The target is 5-hydroxyisourate hydrolase from Actinomycetes, possibly a single domain of the protein. The binding site consists largely of strand residues, bordered by loops and a helical patch.

Target sequence: MTDSLVDSPRLAAIAGPTTSLTTHILDLALGRPAVGVEIRLERHDPPDWSLVCTGVTGSDGRITTWSAPVGPGTYRLVADSGAYFEATSRPTFYPEITIQIRLESLPHYHVPILLSPYSYSTYLGS

Starting binder, a nanobody (VHH): DVQLQASGGGSVQAGGSLRLSCVASQNIFEYYVVGWYRQVPGSQRERVALIDKDIIVVAGSVEGRFTISRDNAKNSIYLQMNNLKPEDSAVYYCRASSSREYWGQGTQVTVSS

Modelled complex:
């Protein structure tokens, strides 16, 4: 198991073609994970955006593995908040949520989203 | 290029059942987010059911009545619709999404009271 023995500072300095990107959505109105939120991961390839892959939050509200490699670059997470709230008959101000992020030299990035029908926030987690 | 062909729609009385099928021209359903949406004229498409890996999500309005399934060997997904109601009348579209997004052309479901 080479991954468990790799010195993280040296691996980060080399900056390989992939990095780990995870996200977690919490439904603050219900106080629980937001399950079944579809998220498109798009890469900024100026002047356009390219679809990298699509995922759905699991029973813990997380996406921890994407079906395509994720590497350094500018990305956006486009979450279908509208369909999520509609499934439980709740109105929302947000038919979708777009969060643009910059992935650089770190081996791992975590992007939590705190979601309510009329408010959301996000931050760089760990 | 990948094409999705939806079928199985039709007219049925309330309380009846229908099974929708969506066949892909290539073997793409194993790793894609796959599912069914429906649209009534003048409204946006709404999500009915999805499968992503082992995650199944079903809309609250059809929970317990509709079941989504996937058969990778046949490049197909299905929607079993039981205890149909007039408000289920819509055009049903299948969808598959990963690095590309594909939609079927739709199949009409009409439920009469």
């Amino acid at each position: 198991m080479t991954d468990s023995l790799v010195d993280s500072p040296r691996l980060a300095a080399i900056a390989g073609p992939t990095t780990s990107l995870t996200t977690h959505i919490l439904d603050l109105a219900l106080g629980r994970p937001a399950v079944g939120v579809e998220i498109r991961l798009e890469r900024h390839d100026p002047p356009d955006w390219s679809l990298v892959c699509t995922g759905v939050t699991g029973s813990d509200g997380r996406i921890t593995t994407w079906s395509a490699p994720v590497g350094p670059g500018t990305y956006r997470l486009v979450a279908d908040s509208g369909a999520y709230f509609e499934a439980t008959s709740r109105p929302t101000f947000y038919p979708e949520i777009t969060i643009q992020i910059r992935l650089e030299s770190l081996p791992h990035y975590h992007v939590p989203i705190l979601l309510s029908p009329y408010s959301y926030s996000t931050y760089l987690g760990s | 290029d990948v094409q999705l062909q939806a079928s199985g729609g039709g007219s049925v009385q309330a309380g009846g059942s229908l099974r929708l099928s969506c066949v892909a021209s290539q073997n793409i359903f194993e790793y894609y987010v796959v599912g069914w949406y429906r649209q009534v004229p003048g409204s946006q498409r709404e999500r009915v059911a999805l499968i992503d890996k082992d995650i199944i999500v079903v809309a609250g309005s059809v929970e317990g009545r509709f079941t989504i399934s996937r058969d990778n060997a046949k490049n197909s997904i299905y929607l079993q619709m039981n205890n149909l109601k007039p408000e289920d009348s819509a055009v049903y579209y299948c969808r598959a999404s990963s690095s590309r997004e594909y939609w079927g052309q739709g199949t009409q479901v009409t439920v009469s009271s």

Every structure and binding effect described here is a computational prediction, not a measurement. Numbering runs sequentially along each chain rather than following an antibody scheme.

On the target, the site includes G36, E38 and L51 through G58 in strands, S67 and A68 in a loop, and helical A83, E86 and A87. Each variant makes replacements in the reference, meaning the best binder so far, which is initially the starting sequence.

## Variant 1

Suppose S98->Y is introduced into the binder's CDR3. What happens to binding?

Prediction: It probably weakens greatly.

Binder S98 hydrogen-bonds to target S67. With tyrosine, the model finds no convincing placement for the nanobody. Tyrosine keeps a hydroxyl, but on a bulky ring that probably cannot fit where serine does.

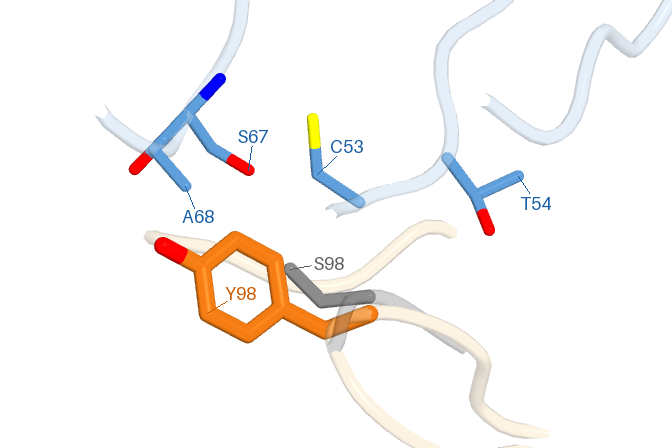
S98->Y is overlaid on the reference pose near target T54 and S67, with the old side chain gray, the new one orange and target residues blue. The close-ups each come from a single predicted structure, whose polar contacts are dashed; the discussion ignores those that don't recur across predictions.

## Variant 2

Is a variant with I55->V in CDR2, plus S97->T and S99->T in CDR3, expected to keep, gain or lose binding?

Prediction: It is likely to gain binding.

Binder position 55 still rests against target G58, and 97 still contacts and hydrogen-bonds to target T54. Position 99 extends its light contact with target L51 through C53 to S67 and A68, while framework Y37 loses its hydrogen bond to target E38. These conservative changes may refine the fit, but none can be credited alone. All three enter the reference.

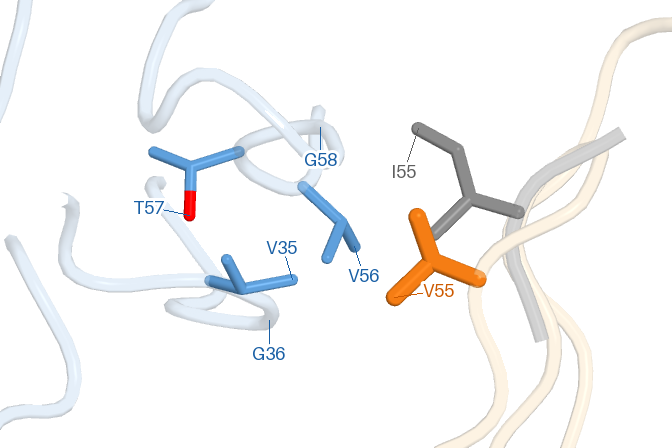
I55->V is shown beside target G36, V56, T57 and G58.

## Variant 3

Suppose someone swaps in S98->M. Is that an upgrade for binding?

Prediction: No, a large downgrade.

In the reference, binder S98 hydrogen-bonds to target S67 and, backbone to backbone, to target T54. Methionine leaves the complex without a dependable arrangement. It is flexible, but longer than serine and lacks the hydroxyl, suggesting that this spot needs something small and polar.

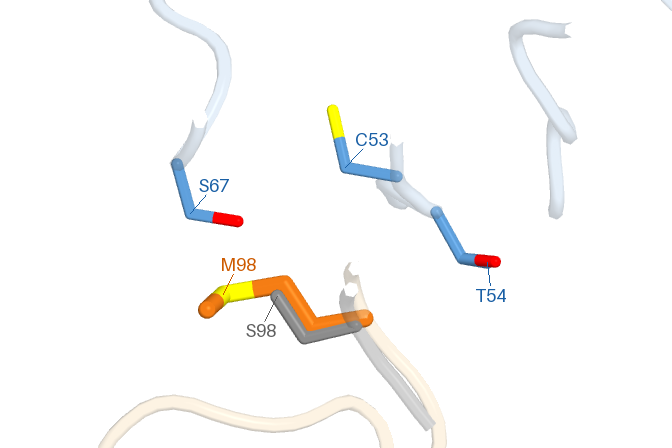
S98->M is overlaid on the reference pose near target C53, T54 and S67.

## Variant 4

What is the expected outcome of V33->K in CDR1 with L50->Y and V57->W in CDR2?

Prediction: Binding is likely much impaired relative to the reference.

Binder V33 lies against target T54, G55 and V56, L50 grazes target E38 and V56, and V57 covers target G36. The variant has no reliable docking position. A charge and two large rings may overwhelm this close fit, though their effects cannot be separated.

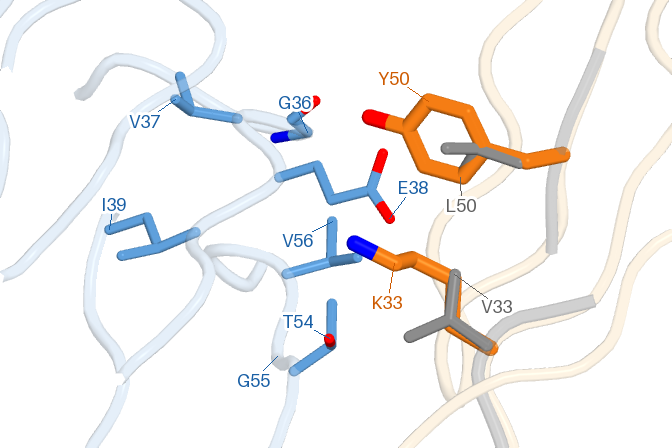
V33->K and L50->Y are overlaid on the reference pose near target E38 and T54 through V56.

## Variant 5

True or false: does D52->Y in CDR2 strengthen binding?

Prediction: True, binding improves greatly.

Binder D52 touches target V56 and hydrogen-bonds to its backbone. Tyrosine gives up that bond but lies against both G55 and V56. Glycine has no side chain, so the ring can plausibly settle close to the strand, without the cost of burying a charge. Y52 joins the reference.

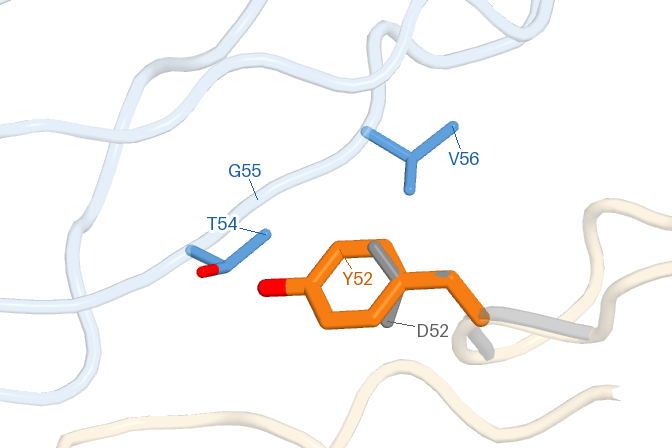
D52->Y is shown beside target T54, G55 and V56.

## Variant 6

Is the interaction likely to be reinforced by Y52->W, V55->I and S98->V together?

Prediction: No, it is likely to be severely undermined.

The nanobody sits differently. Binder W52 keeps target G55 and V56, reaches I63 and hydrogen-bonds to S67, while binder I55 presses on target V56 and G58. Other contacts form too, but binder V98 lacks serine's hydrogen bonds, and binder G60 loses one to target E86. The added contacts apparently fail to compensate.

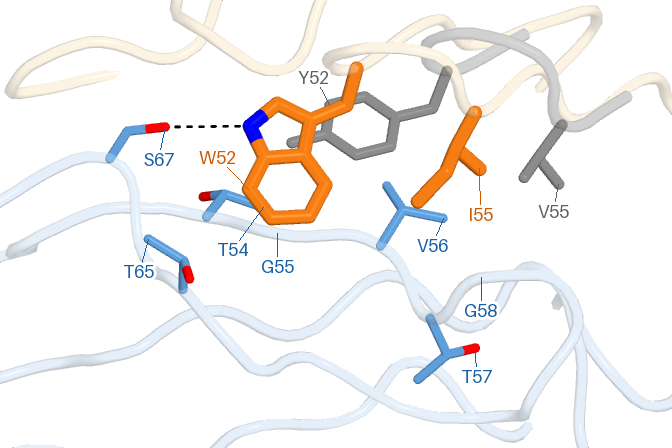
Y52->W and V55->I are shown with target T54 through G58, T65 and S67.

## Variant 7

Suppose Y31->K in CDR1 is introduced with T97->P and S98->R. What happens to binding?

Prediction: It probably weakens sharply.

Binder Y31 only brushes target S67, but T97 and S98 hydrogen-bond to target T54. No trustworthy complex emerges. Proline removes a hydroxyl and constrains the backbone, while arginine is far longer than serine, so either could disrupt CDR3.

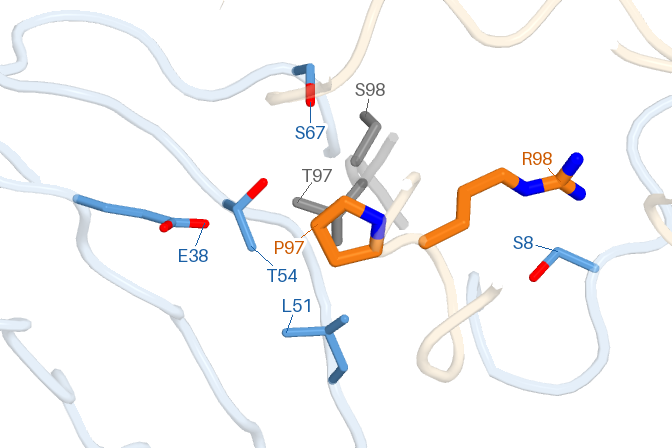
S98->R and T97->P are shown with target E38, L51, T54 and S67.

## Variant 8

Is the V58->A variant, altered in CDR2, expected to keep, gain or lose binding?

Prediction: It is likely to keep it.

Either side chain only skims target A87. Binder R47 and G60 gain hydrogen bonds to the backbones of target A83 and E86, respectively, while binder V57 loses contact with target G36. These changes may offset each other, and the reference keeps V58.

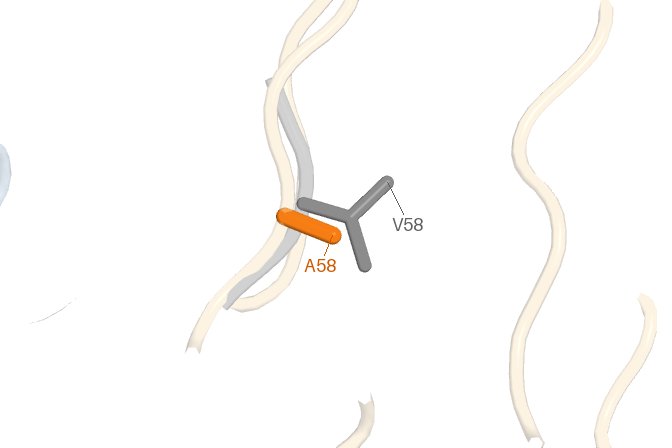
V58->A is shown with no target residue close enough to draw.

## Variant 9

Suppose someone swaps in Y52->D and V55->Q. Is that an upgrade?

Prediction: No, a steep downgrade in binding.

Binder Y52 covers target G55 and V56, with V55 lightly touching the same strand. The variant cannot be placed with confidence. Undoing the favorable tyrosine probably hurts, but earlier designs do dock with D52, so glutamine may contribute too.

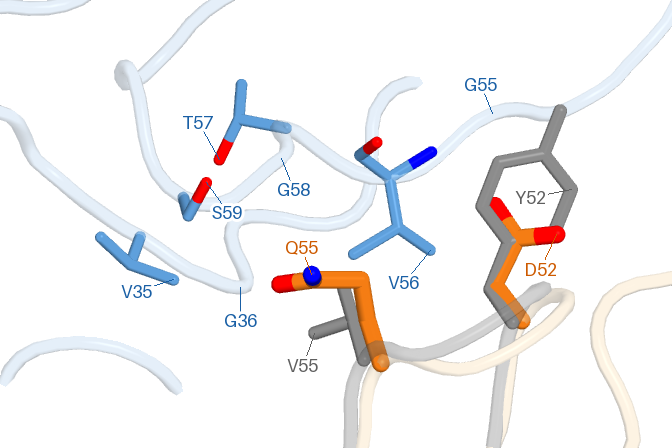
V55->Q and Y52->D are overlaid on the reference pose near target G55 through G58.

## Variant 10

What is the expected outcome of Y31->T and V34->A, both in CDR1?

Prediction: Binding is likely improved relative to the reference.

Binder position 31 gives up its faint contact with target S67, and 34 makes no lasting contact before or after. Binder Y52 also loses touch with target G55. The contacts do not explain the gain, although smaller side chains might let CDR1 settle differently. Both replacements are carried forward.

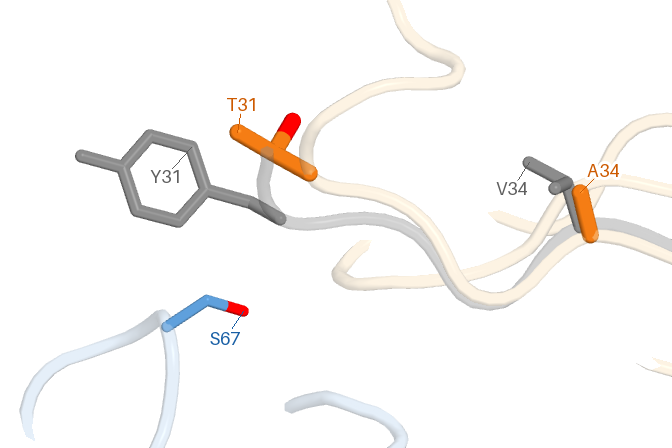
Y31->T and V34->A are shown with target S67.

## Variant 11

True or false: does L50->F strengthen binding?

Prediction: False; binding gets weaker.

Binder L50 now rests against target V56. Phenylalanine keeps that contact and adds target G36, yet touching more does not help. The rigid ring may fit this space less comfortably than leucine.

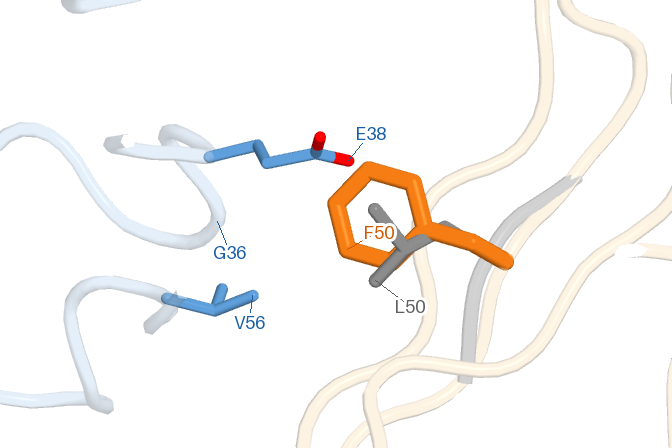
L50->F is shown beside target G36, E38 and V56.

## Variant 12

Is the interaction likely to be reinforced by Y52->E and T99->I?

Prediction: No, it is likely to be badly undermined.

Binder Y52 leans on target V56, while T99 skirts target L51 through C53, S67 and A68. The model no longer settles on a bound arrangement. Glutamate puts a charge by a nonpolar side chain and isoleucine removes a hydroxyl; either may matter.

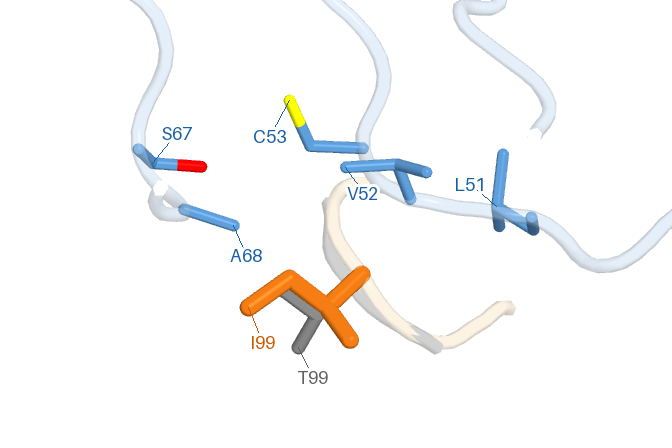
T99->I is overlaid on the reference pose near target L51 through C53, S67 and A68.

## Variant 13

Suppose R95->N is introduced into CDR3. What happens to binding?

Prediction: It probably becomes far weaker.

Binder R95 forms a salt bridge with target E38. Asparagine is neutral and much shorter, and the variant yields no credible complex. Because this replacement comes alone, it points to the charge pair as an anchor.

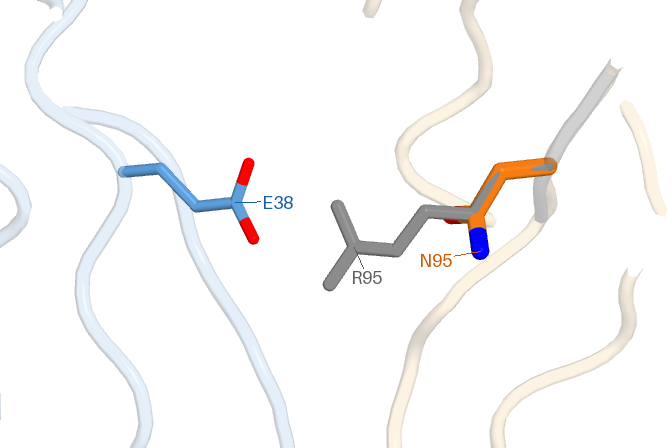
R95->N is overlaid on the reference pose beside target E38.

## Variant 14

Is a variant with V57->E, S98->N and T99->V expected to keep, gain or lose binding?

Prediction: It is likely to lose a great deal.

The nanobody's placement becomes uncertain. Binder position 57 brings a charge to target G36, position 98 outgrows the serine that bonds to target T54 and S67, and 99 loses its hydroxyl. Any of these could be responsible.

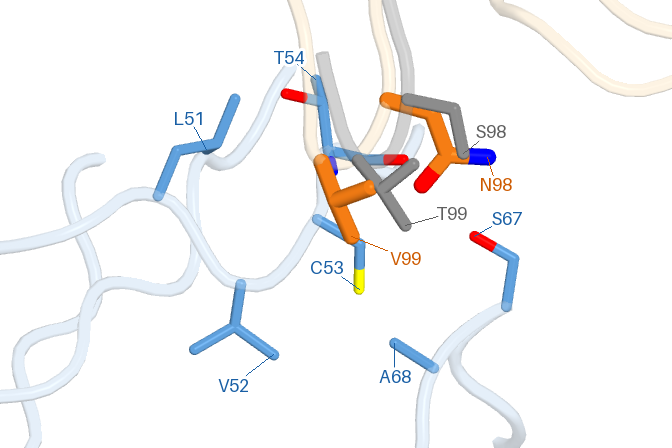
T99->V and S98->N are overlaid on the reference pose near target L51 through T54 and S67.

## Variant 15

Suppose someone swaps in V33->E, Y52->N and S98->T. Is that an upgrade?

Prediction: No, a major downgrade in binding.

Binder V33 and Y52 both cover target V56, and polar replacements probably suit it poorly. No convincing binding mode remains. Threonine retains the hydroxyl at binder position 98, but this combination cannot tell us whether it is tolerated.

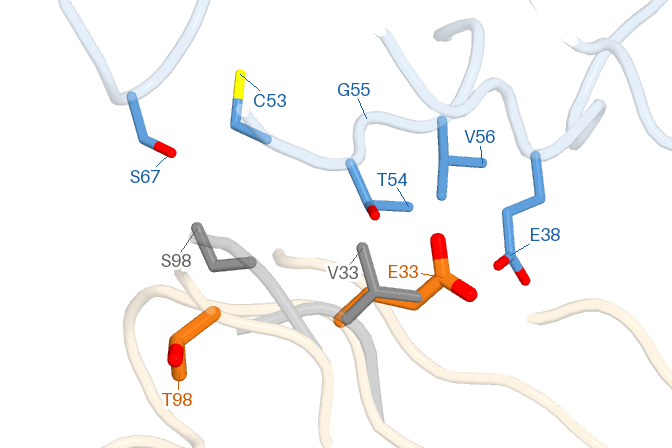
V33->E and S98->T are overlaid on the reference pose near target E38, T54 through V56 and S67.

## Variant 16

What is the expected outcome of V58->P?

Prediction: Binding is likely comparable to the reference.

Proline, like valine and alanine here, only grazes target A87. This binder position seems peripheral enough to accept even a constrained backbone. The reference retains valine.

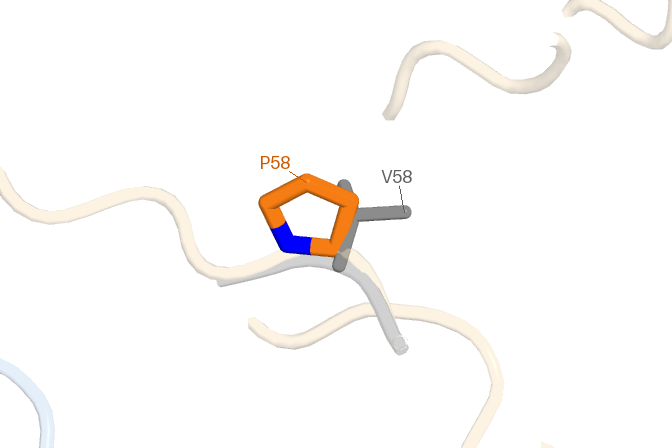
V58->P is shown with no target residue near enough to draw.

## Variant 17

True or false: do V33->R, A59->V in CDR2 and S98->I together strengthen binding?

Prediction: False; binding gets much weaker.

Binder A59 has only marginal contact with target A87, whereas V33 and S98 sit directly against the strand holding target T54. The modelled complex becomes unreliable. A long charged residue at 33 and a nonpolar one at 98 are the likelier causes, though neither is isolated.

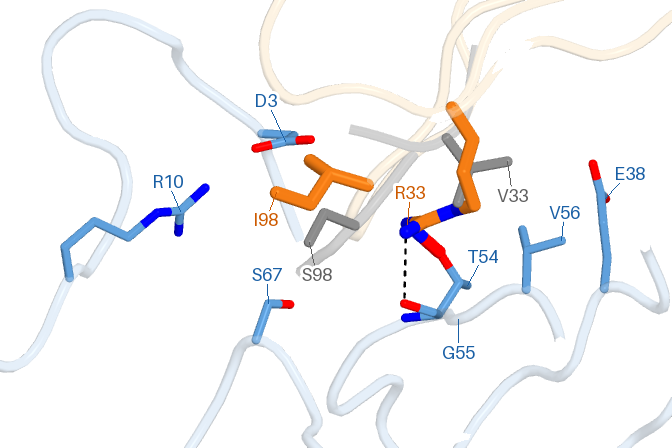
V33->R and S98->I are shown with target E38, T54 through V56 and S67.

## Variant 18

Is the interaction likely to be reinforced by V57->L and T99->V?

Prediction: No, it is likely to be heavily undermined.

Binder L57 contacts target A87 in place of G36, while V99 keeps threonine's light contacts. Losing the fit at G36 or the hydroxyl at binder position 99 may matter, but the contacts do not readily explain so large a drop.

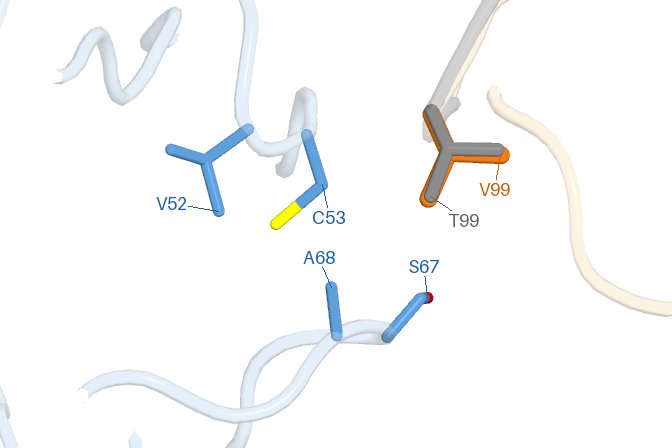
T99->V is shown beside target V52, C53, S67 and A68.

## What this target wants

The best design overall is variant 10, carrying Y31->T, V34->A, D52->Y, I55->V, S97->T and S99->T. It has a confidently modelled interface and is predicted to bind far better than the starting nanobody.

Final sequence: DVQLQASGGGSVQAGGSLRLSCVASQNIFETYVAGWYRQVPGSQRERVALIYKDVIVVAGSVEGRFTISRDNAKNSIYLQMNNLKPEDSAVYYCRATSTREYWGQGTQVTVSS

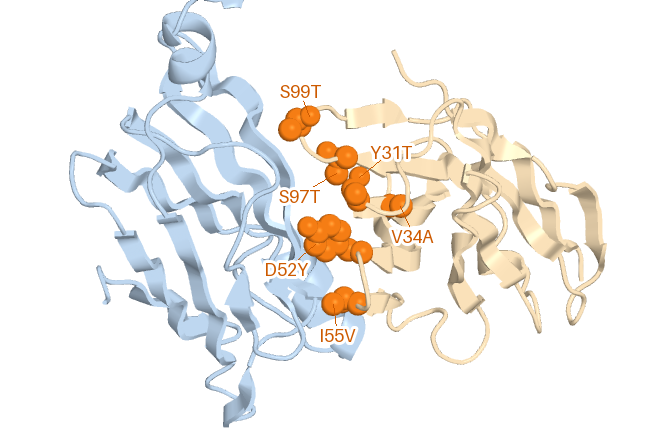
The final complex shows the target in pale blue, the binder in pale orange and the side chains that differ from the start as orange spheres.

The predictions favor close nonpolar cover over the target's strands: binder V33 against T54 through V56, binder L50 and Y52 against V56, and binder V57 against G36. Tyrosine in place of aspartate at 52 is the clearest single gain.

In CDR3, they favor a long positive side chain, R95, paired with target E38, and small hydroxyl-bearing residues: T97 bonding to target T54, and S98 to target T54 and S67. Binder position 58 accepts valine, alanine or proline.

Single replacements argue against tyrosine or methionine at binder position 98, asparagine at 95 and phenylalanine at 50. Charges at 33 or 57 and nonpolar residues at 99 also look best avoided, though that evidence comes only from combinations.